# Nanobody substitutions against an AsnC/Lrp ligand-binding domain from *Rhizobium meliloti*

The target is the ligand-binding domain of an AsnC/Lrp-family transcription regulator, and the binder is a nanobody, a single antibody domain that reaches its target through three loops, CDR1 to CDR3. The site sets two demands side by side. A nonpolar strip, A25, I26, P27 and F28, favors greasy side chains. Around it lie the acids D46, D48, D51 and D55, with polar S52 and Q59 and the positive R58. A binder has to cover the strip without burying unpaired charge or crowding the acids.

Every structure and binding effect described here is a computer prediction; none has been measured in the laboratory.

Target sequence: MQAAHLVARFESGKTCDQIAPRVKAIPFVTRIDSLAGEIDLLVSVDADSIDSVEDVRRQVASVPGIATVTTALVLRRHL

Starting nanobody: DVQLVESGGGLVQPGGSLRLSCAASESIIRGYLMAWYRQGPGEQRELVAVISSSGQAKYADSVKGRFTISRDNAKNMVYLLMSNLRPEDTAVYYCNRYPAEPWGQGTQVTVSS

In silico complex, binder last:
């Protein structure tokens, strides 16, 4: 399994309440956090491979109202 | 426009098996989560199974252990192998890129007791 975080920013004028339900429905997503500041959502993903993480990123990026999605792969868990 | 063609449906007795096929263009299926959905008479459409481009799958609880989703990336095909079919599996089955896009006509599966 490959853990990753997807870092998402919304299009102007969009809210977490409008977008988070659609992201919640995407398979392999395990956690969704709304953040203050430049990043709007942090989406945690557990998948079997980097390719599957990219599938999820593309799916998140296709949600209306999301402007960008960047992948942060987990290299090591320290806790 | 996304073009997906579902096939393989039919009439089958309880306990029987069917394999549904979904053909799509390379540009539509490559690198995407693909899914099967179904809609029974008078019911809302529900997700049945989803598969990643590497073959990781998840299933609705109602079909776990009976259905297997698979894909052939070289042929741009997605399949749903349905085993031990029950009357409640009767529905129109749809293949789509996840999340759902505009729906095609689907393929009818009828399980008659």

Residues are numbered sequentially along each chain, not by an antibody scheme. The parent is the best design so far, and each round changes it.

## 1. S52Q and K58W

Both substitutions fall in CDR2. In the parent, binder S52 hydrogen-bonds to and packs against target S52, while K58 lies against F28. It seems that the S52Q, K58W variant binds the target much less strongly than the parent, by prediction, so the parent stays. Neither new side chain has a reliable modelled position. One plausible factor is that tryptophan removes a positive charge from an acidic neighborhood.

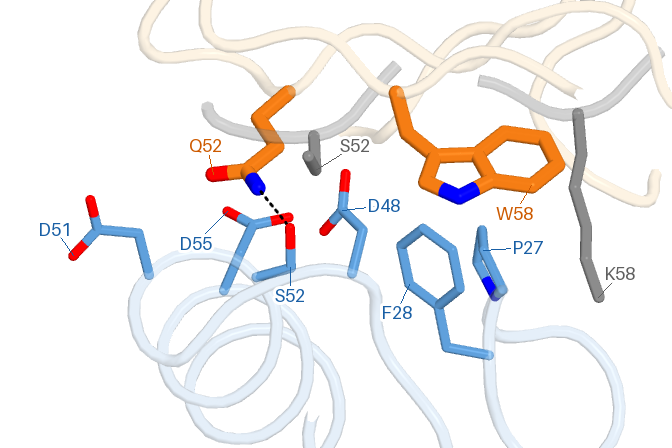
Close-up of S52Q and K58W near target residues F28, D48, S52 and D55, with the old side chains gray, the new ones orange and the target's residues blue. Each close-up shows one of several predicted models, with close polar atoms joined by dashes; the text goes by what most predictions agree on, which may be fewer bonds.

## 2. V50R and P99N

V50, in CDR2, packs against P27; P99, in CDR3, packs against Q59. There is reason to expect that V50R with P99N makes binding to the target far weaker, and the parent is kept. The model gives no dependable placement for R50 or N99. Arginine probably suits position 50 poorly, since it sets a charge against nonpolar P27.

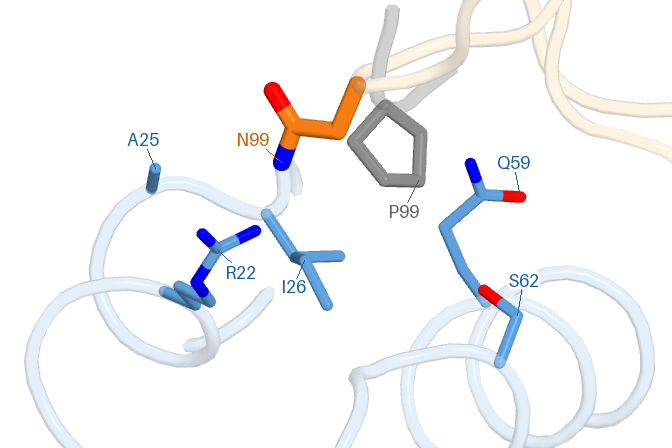
Close-up of P99N, laid onto the earlier design's pose, near target residues R22, I26 and Q59.

## 3. Y32G and S52W

Y32, in CDR1, packs on R58, and binder S52 bonds to its target namesake. Binding is evaluated for Y32G with S52W, which is predicted to hurt binding badly; the parent carries on. The new contacts cannot be read with confidence. Glycine has no side chain to cover R58, which may contribute, but the pair is not separated.

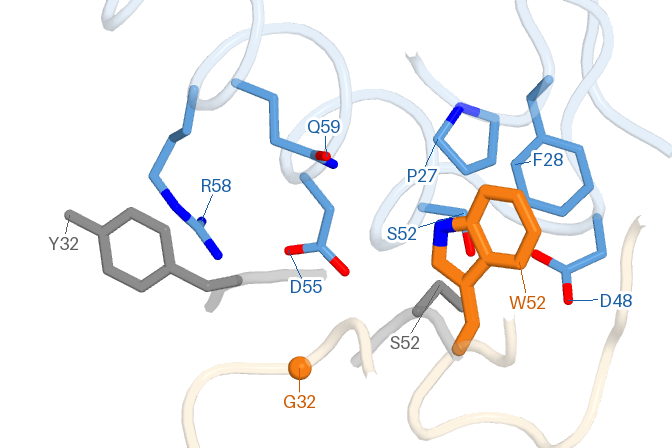
Close-up of S52W and Y32G near target residues F28, S52, D55 and R58.

## 4. S52E, S53T, S54N and Y98F

Three neighbors in CDR2 change along with one CDR3 residue. S52 bonds to target S52, S53 hydrogen-bonds to D55 through both backbone and side chain, and S54 bonds to D48, S49 and S52. Y98 packs on A25 and P27, its side chain bonds to the backbone of A25, and its own backbone bonds to Q59. It seems that this variant binds the target far less strongly than the parent, as modelled, and it is dropped. No trustworthy new contacts emerge. Glutamate's negative charge among the target's acids is a likely liability, though four changes share the result.

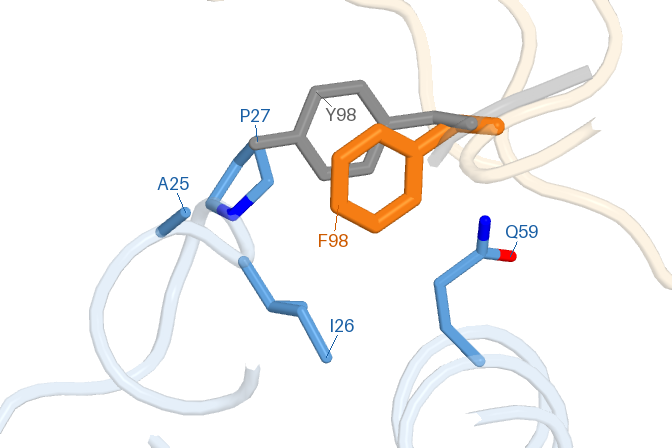
Close-up of Y98F, laid onto the earlier design's pose, near target residues A25, I26, P27 and Q59.

## 5. Y32N and Y98F

Y98F returns, now paired with Y32N. Y32 still covers R58, and Y98 still holds A25, P27 and Q59 as before. There is reason to expect that Y32N with Y98F makes binding to the target stronger, and the pair becomes the parent. N32 only grazes R58. F98 gives up the bond to A25 but keeps its packing on P27 and its backbone bond to Q59. Elsewhere, L33 reaches P27 and Q56 bonds to the backbone of D46. Phenylalanine plausibly suits the nonpolar strip, but the gain belongs to the pair.

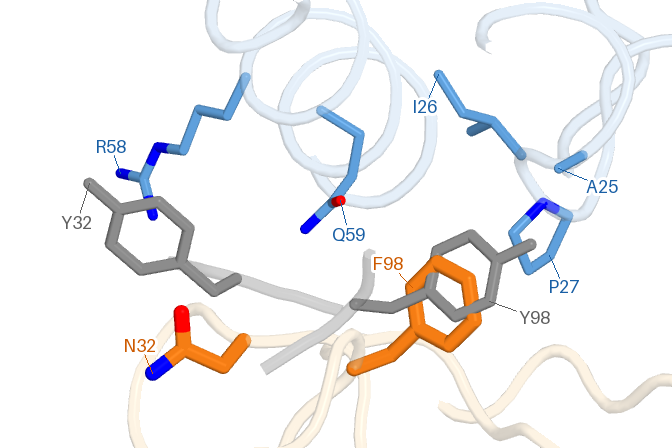
Close-up of Y98F and Y32N near target residues A25, P27, R58 and Q59.

## 6. S52L and A100S

In this parent, binder S52 packs on F28 and S52 and hydrogen-bonds to the latter. A100, in CDR3, has no steady contact. Binding is evaluated for S52L with A100S, which is predicted to help binding greatly, and both substitutions are carried forward. L52 packs on F28, S52, D55 and V56, while S100 still touches nothing steadily. S54 gains packing on D51 and S52 and a backbone bond to D55, although it loses D48. Leucine's nonpolar bulk probably matches F28 and V56 better than a hydroxyl does.

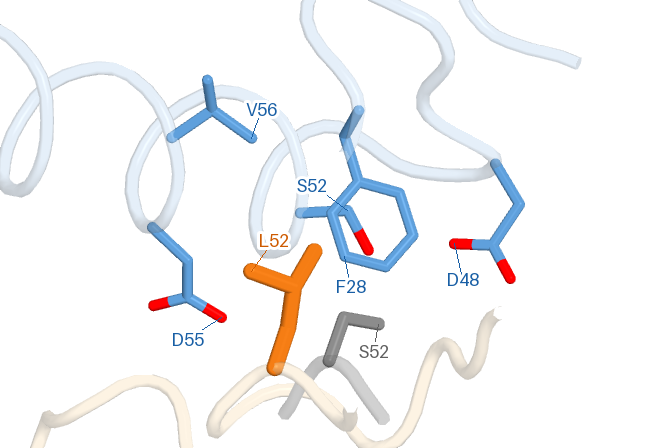
Close-up of S52L near target residues F28, S52, D55 and V56.

## 7. S53R, A57E, F98L and P99D

S53 bonds to D55 through its backbone, and A57 lightly touches F28. F98 packs on A25, I26 and P27, with P99 brushing Q59. It seems that the four-substitution variant binds the target much less strongly than the parent, according to the model, so none is kept. Its contacts are not resolved. E57 would bring a charge toward nonpolar F28, a possible cost that cannot be isolated here.

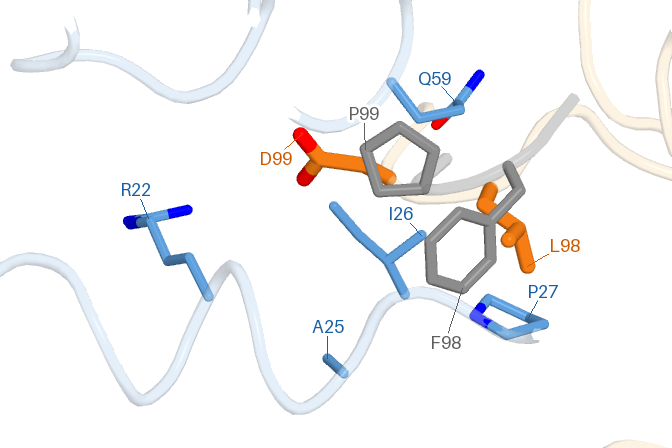
Close-up of F98L and P99D, laid onto the earlier design's pose, near target residues A25, I26, P27 and Q59.

## 8. S54R and P99F

S54 packs on D51 and S52, hydrogen-bonds to S52 and D55, and adds a backbone bond to D55. P99 makes only slight contact with Q59. There is reason to expect that S54R with P99F makes binding to the target far weaker; the parent remains. R54 forms a salt bridge with D51 but loses the bonds to S52 and D55, and F99 finds no steady partner. L33 and V50 also come off F28. The new charge pair apparently does not repay those losses.

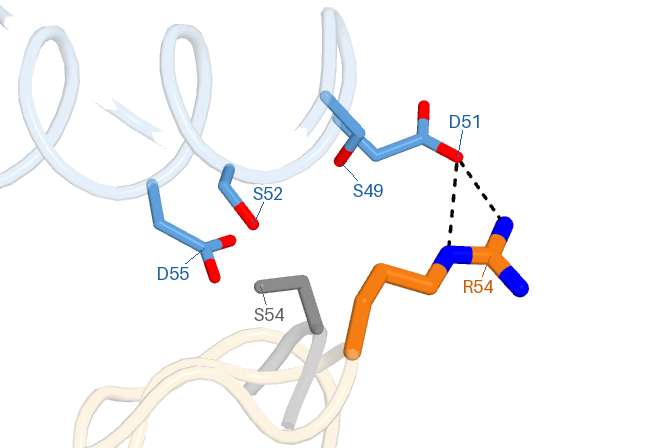
Close-up of S54R near target residues D51, S52 and D55.

## 9. L33Y and P99R

L33, in CDR1, packs on P27, F28 and Q59; P99 barely meets Q59. Binding is evaluated for L33Y with P99R, which is predicted to hurt binding severely, and the parent holds. Y33 actually touches more of the target, adding I26, D55, V56 and a bond to the backbone of P27. R99 skims R22 and I26. Meanwhile L52 loses D55 and V56, and S54 loses D51. Those losses may matter, but the contacts alone do not explain so large a drop.

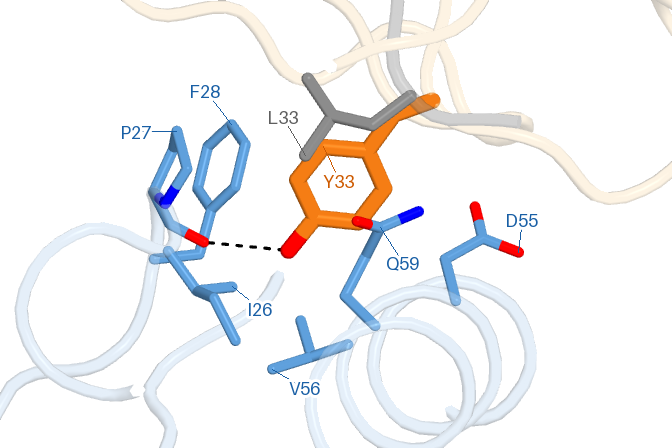
Close-up of L33Y near target residues P27, F28, D55, V56 and Q59.

## 10. G31N and L52Y

G31, in CDR1, lies lightly against R58, and L52 covers F28, S52, D55 and V56. It seems that the G31N, L52Y variant binds the target far less strongly than the parent in the computed comparison, and it is set aside. Neither replacement settles into a credible position. Tyrosine is larger and more polar than leucine, which may make it a poorer match for this patch.

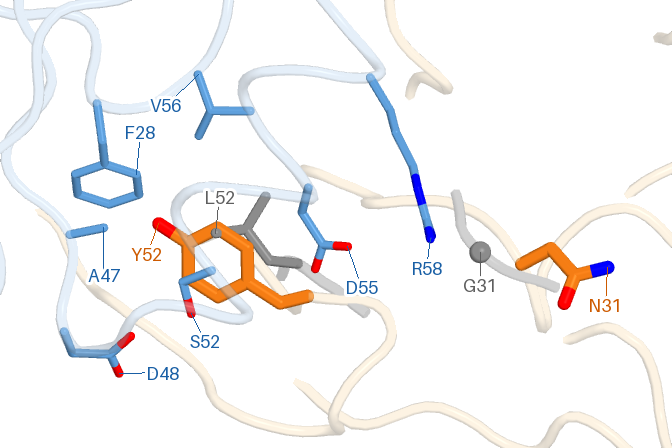
Close-up of L52Y and G31N near target residues F28, S52, D55, V56 and R58.

## 11. R30S, G31I, L33M and V50P

R30 has no steady contact, and G31 just meets R58. L33 packs on P27, F28 and Q59, and V50 on P27 and F28. There is reason to expect that this four-part variant makes binding to the target stronger, and all four substitutions enter the parent. M33 and P50 both stay on P27 and F28. S30 touches R58 lightly, while I31 touches nothing steadily. N32 now packs on R58, and K58 forms a salt bridge with D46. Keeping nonpolar side chains at 33 and 50 probably preserves the fit to the strip; which change brings the gain is unknown.

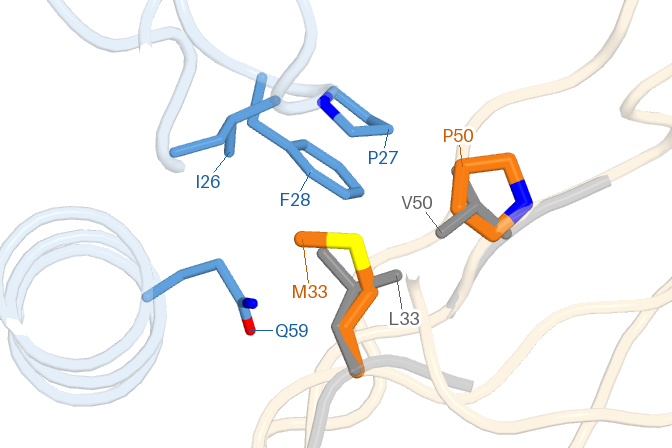
Close-up of L33M and V50P near target residues I26, P27, F28 and Q59.

## 12. S54R and F98V

S54 again packs on D51 and S52, with its side chain bonded to S52 and its backbone to D55. F98 packs on I26 and P27, and its backbone bonds to Q59. Binding is evaluated for S54R with F98V, which is predicted to hurt binding heavily, so the parent is unchanged. R54 pairs with D51 but loses S52 and D55. V98 keeps the backbone bond yet drops its packing on I26 and P27, and K58 loses D46. Valine is probably too small to cover the strip as phenylalanine does.

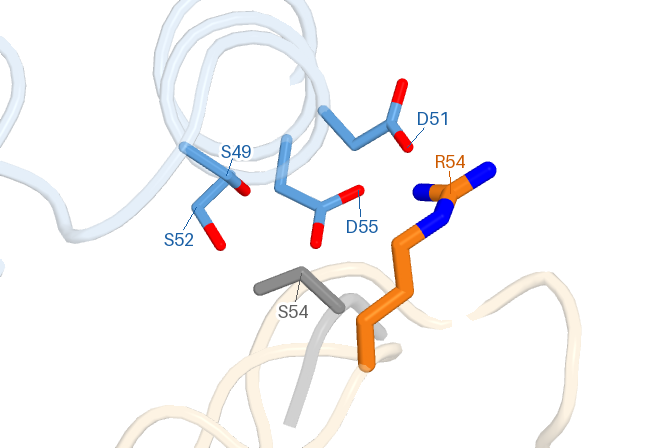
Close-up of S54R near target residues D51, S52 and D55.

## 13. P99G

This is a single substitution, in CDR3, where P99 barely contacts Q59. It seems that the P99G variant binds the target more strongly than the parent, by prediction, and G99 is carried forward. G99 itself touches nothing steadily. The visible change is at N32, which now packs on D55 and whose side chain bonds to the backbone of D55 and to Q59. Glycine is smaller and more flexible than proline, which may let the loops settle differently, but the contacts do not show how.

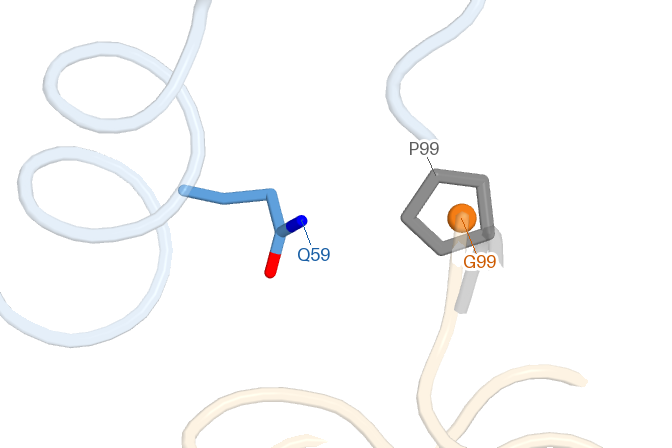
Close-up of P99G near target residue Q59.

## 14. L52A and Q56R

L52 covers F28, S52, D55 and V56. Q56, in CDR2, packs on F28, A47 and D48 and hydrogen-bonds to S52 and to the backbones of D46 and D48. There is reason to expect that L52A with Q56R makes binding to the target far weaker, and the parent stands. The modelled placement is too uncertain to interpret. Alanine offers much less nonpolar surface than leucine, a likely part of the loss.

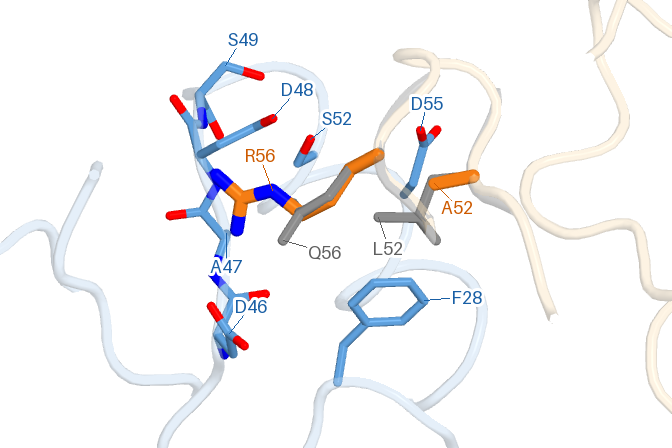
Close-up of Q56R and L52A, laid onto the earlier design's pose, near target residues F28, D46, D48, S52 and D55.

## 15. L52I and S54A

L52 keeps its packing on F28, S52, D55 and V56, and S54 its contacts with D51, S52 and D55. Binding is evaluated for L52I with S54A, which is predicted to hurt binding greatly; neither is retained. I52 loses V56. A54 keeps its packing and backbone bond but not the side-chain bond to S52. P50 also leaves F28. The missing hydroxyl at 54 is one plausible cost, not separable from the change at 52.

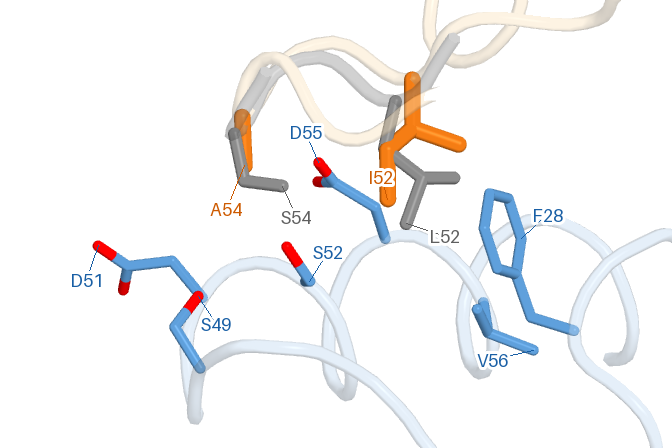
Close-up of L52I and S54A near target residues F28, D51, S52, D55 and V56.

## 16. S53D and F98W

S53 bonds to D55 through its backbone, and F98 packs on I26, P27 and Q59. It seems that the S53D, F98W variant binds the target far less strongly than the parent, on the computed evidence, and it goes no further. D53 pairs with R58 but sits near D55, which carries the same charge. W98 moves onto S62, leaving the strip, and K58 loses D46. The lost nonpolar cover at 98 probably weighs against the variant.

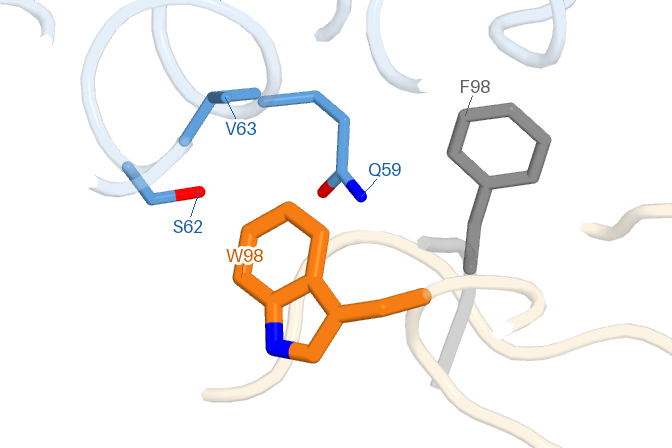
Close-up of F98W, with the old binder laid onto the new pose, near target residues Q59, S62 and V63.

## 17. M33F, L52G, S54D and F98M

M33 and F98 both pack along the strip and on Q59, L52 covers F28 and V56, and S54 bonds to S52 and D55. There is reason to expect that these four substitutions together make binding to the target far weaker, and the parent is retained. No clear set of new contacts results. G52 gives up leucine's whole side chain, a likely contributor among four.

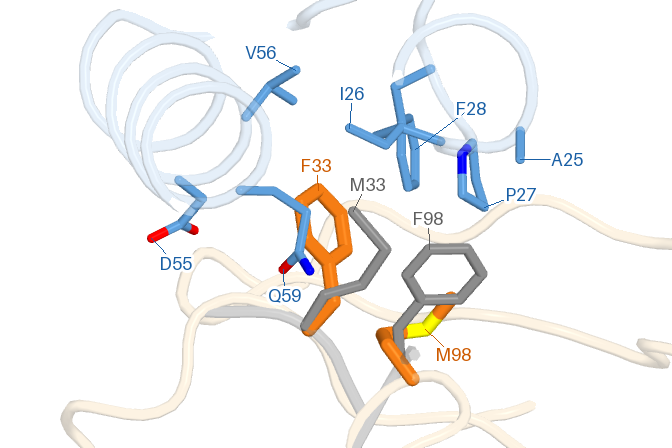
Close-up of F98M and M33F, laid onto the earlier design's pose, near target residues I26, P27, F28, V56 and Q59.

## 18. N32T and Q56E

N32 packs on D55 and R58 and bonds to Q59 and the backbone of D55. Q56 keeps its bonds to S52, D46 and D48. Binding is evaluated for N32T with Q56E, which is predicted to hurt binding, plainly but less drastically than many changes above; the parent stays. T32 retains only its packing on D55. E56 holds much of the old contact but loses D46 and lies close to D48, where like charges probably repel.

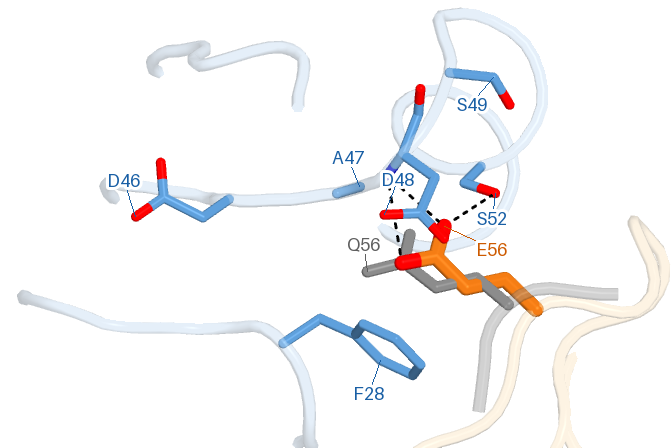
Close-up of Q56E near target residues F28, D46, D48 and S52.

## 19. M33Q and S53A

M33 packs on P27, F28 and Q59, and S53 bonds to D55 through its backbone. It seems that the M33Q, S53A variant binds the target much less strongly than the parent, as predicted, and it is not adopted. Q33 keeps Q59 but leaves P27 and F28, while A53 preserves the backbone bond. N32 also loses D55. A polar side chain at 33 is probably a poor match for the nonpolar strip.

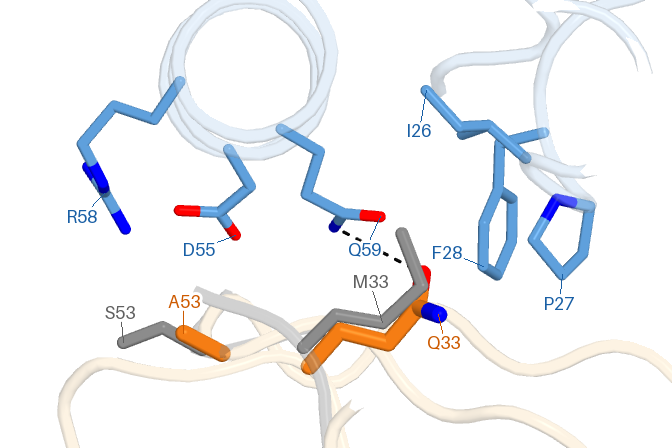
Close-up of M33Q and S53A near target residues P27, F28, D55 and Q59.

## The best design

The best design is the parent set in round 13. It is predicted to bind far more strongly than the starting nanobody, and its modelled interface is confident. It carries R30S, G31I, Y32N, L33M, V50P, S52L, Y98F, P99G and A100S.

Final nanobody: DVQLVESGGGLVQPGGSLRLSCAASESIISINMMAWYRQGPGEQRELVAPILSSGQAKYADSVKGRFTISRDNAKNMVYLLMSNLRPEDTAVYYCNRFGSEPWGQGTQVTVSS

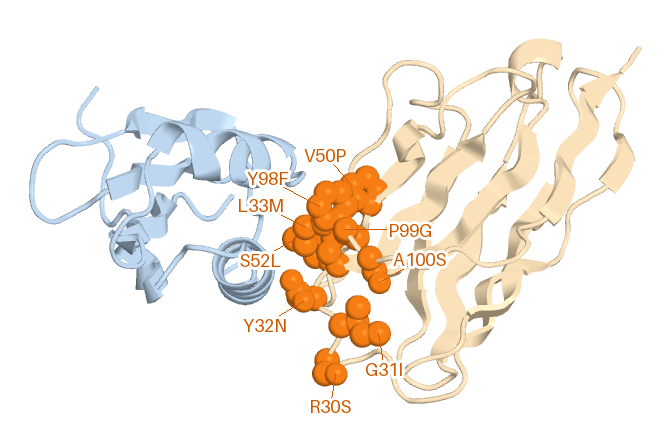
The whole final complex, with the target pale blue, the binder pale orange and the side chains that differ from the start shown as orange spheres.

## What this target wants from a binder

The predictions favor a nonpolar core framed by small polar contacts. At binder position 52, leucine is the preferred choice, covering F28 and V56; polar, aromatic, smaller and branched alternatives all fall in losing rounds, though always with partners. Position 98 favors phenylalanine against I26 and P27, with leucine, valine, methionine and tryptophan all in weaker variants. Position 33 favors leucine or methionine, and position 50 tolerates valine or proline but not, it appears, arginine.

Around this core, the predictions favor N32 for D55, R58 and Q59, S54 for S52 and D55, and Q56 for S52 and the backbones of D46 and D48. K58 supplies a positive charge for D46. S53 works through its backbone, yet every replacement tried there sits in a losing combination, so serine is the cautious choice. Only P99G is tested alone, making glycine at 99 the most clearly supported single change.

What to avoid is added negative charge facing D46, D48, D51 and D55, and polar or charged groups against P27 and F28. A new salt bridge is no guarantee either: S54R gains D51 in two rounds and is predicted to lose badly in both, each time with a partner substitution.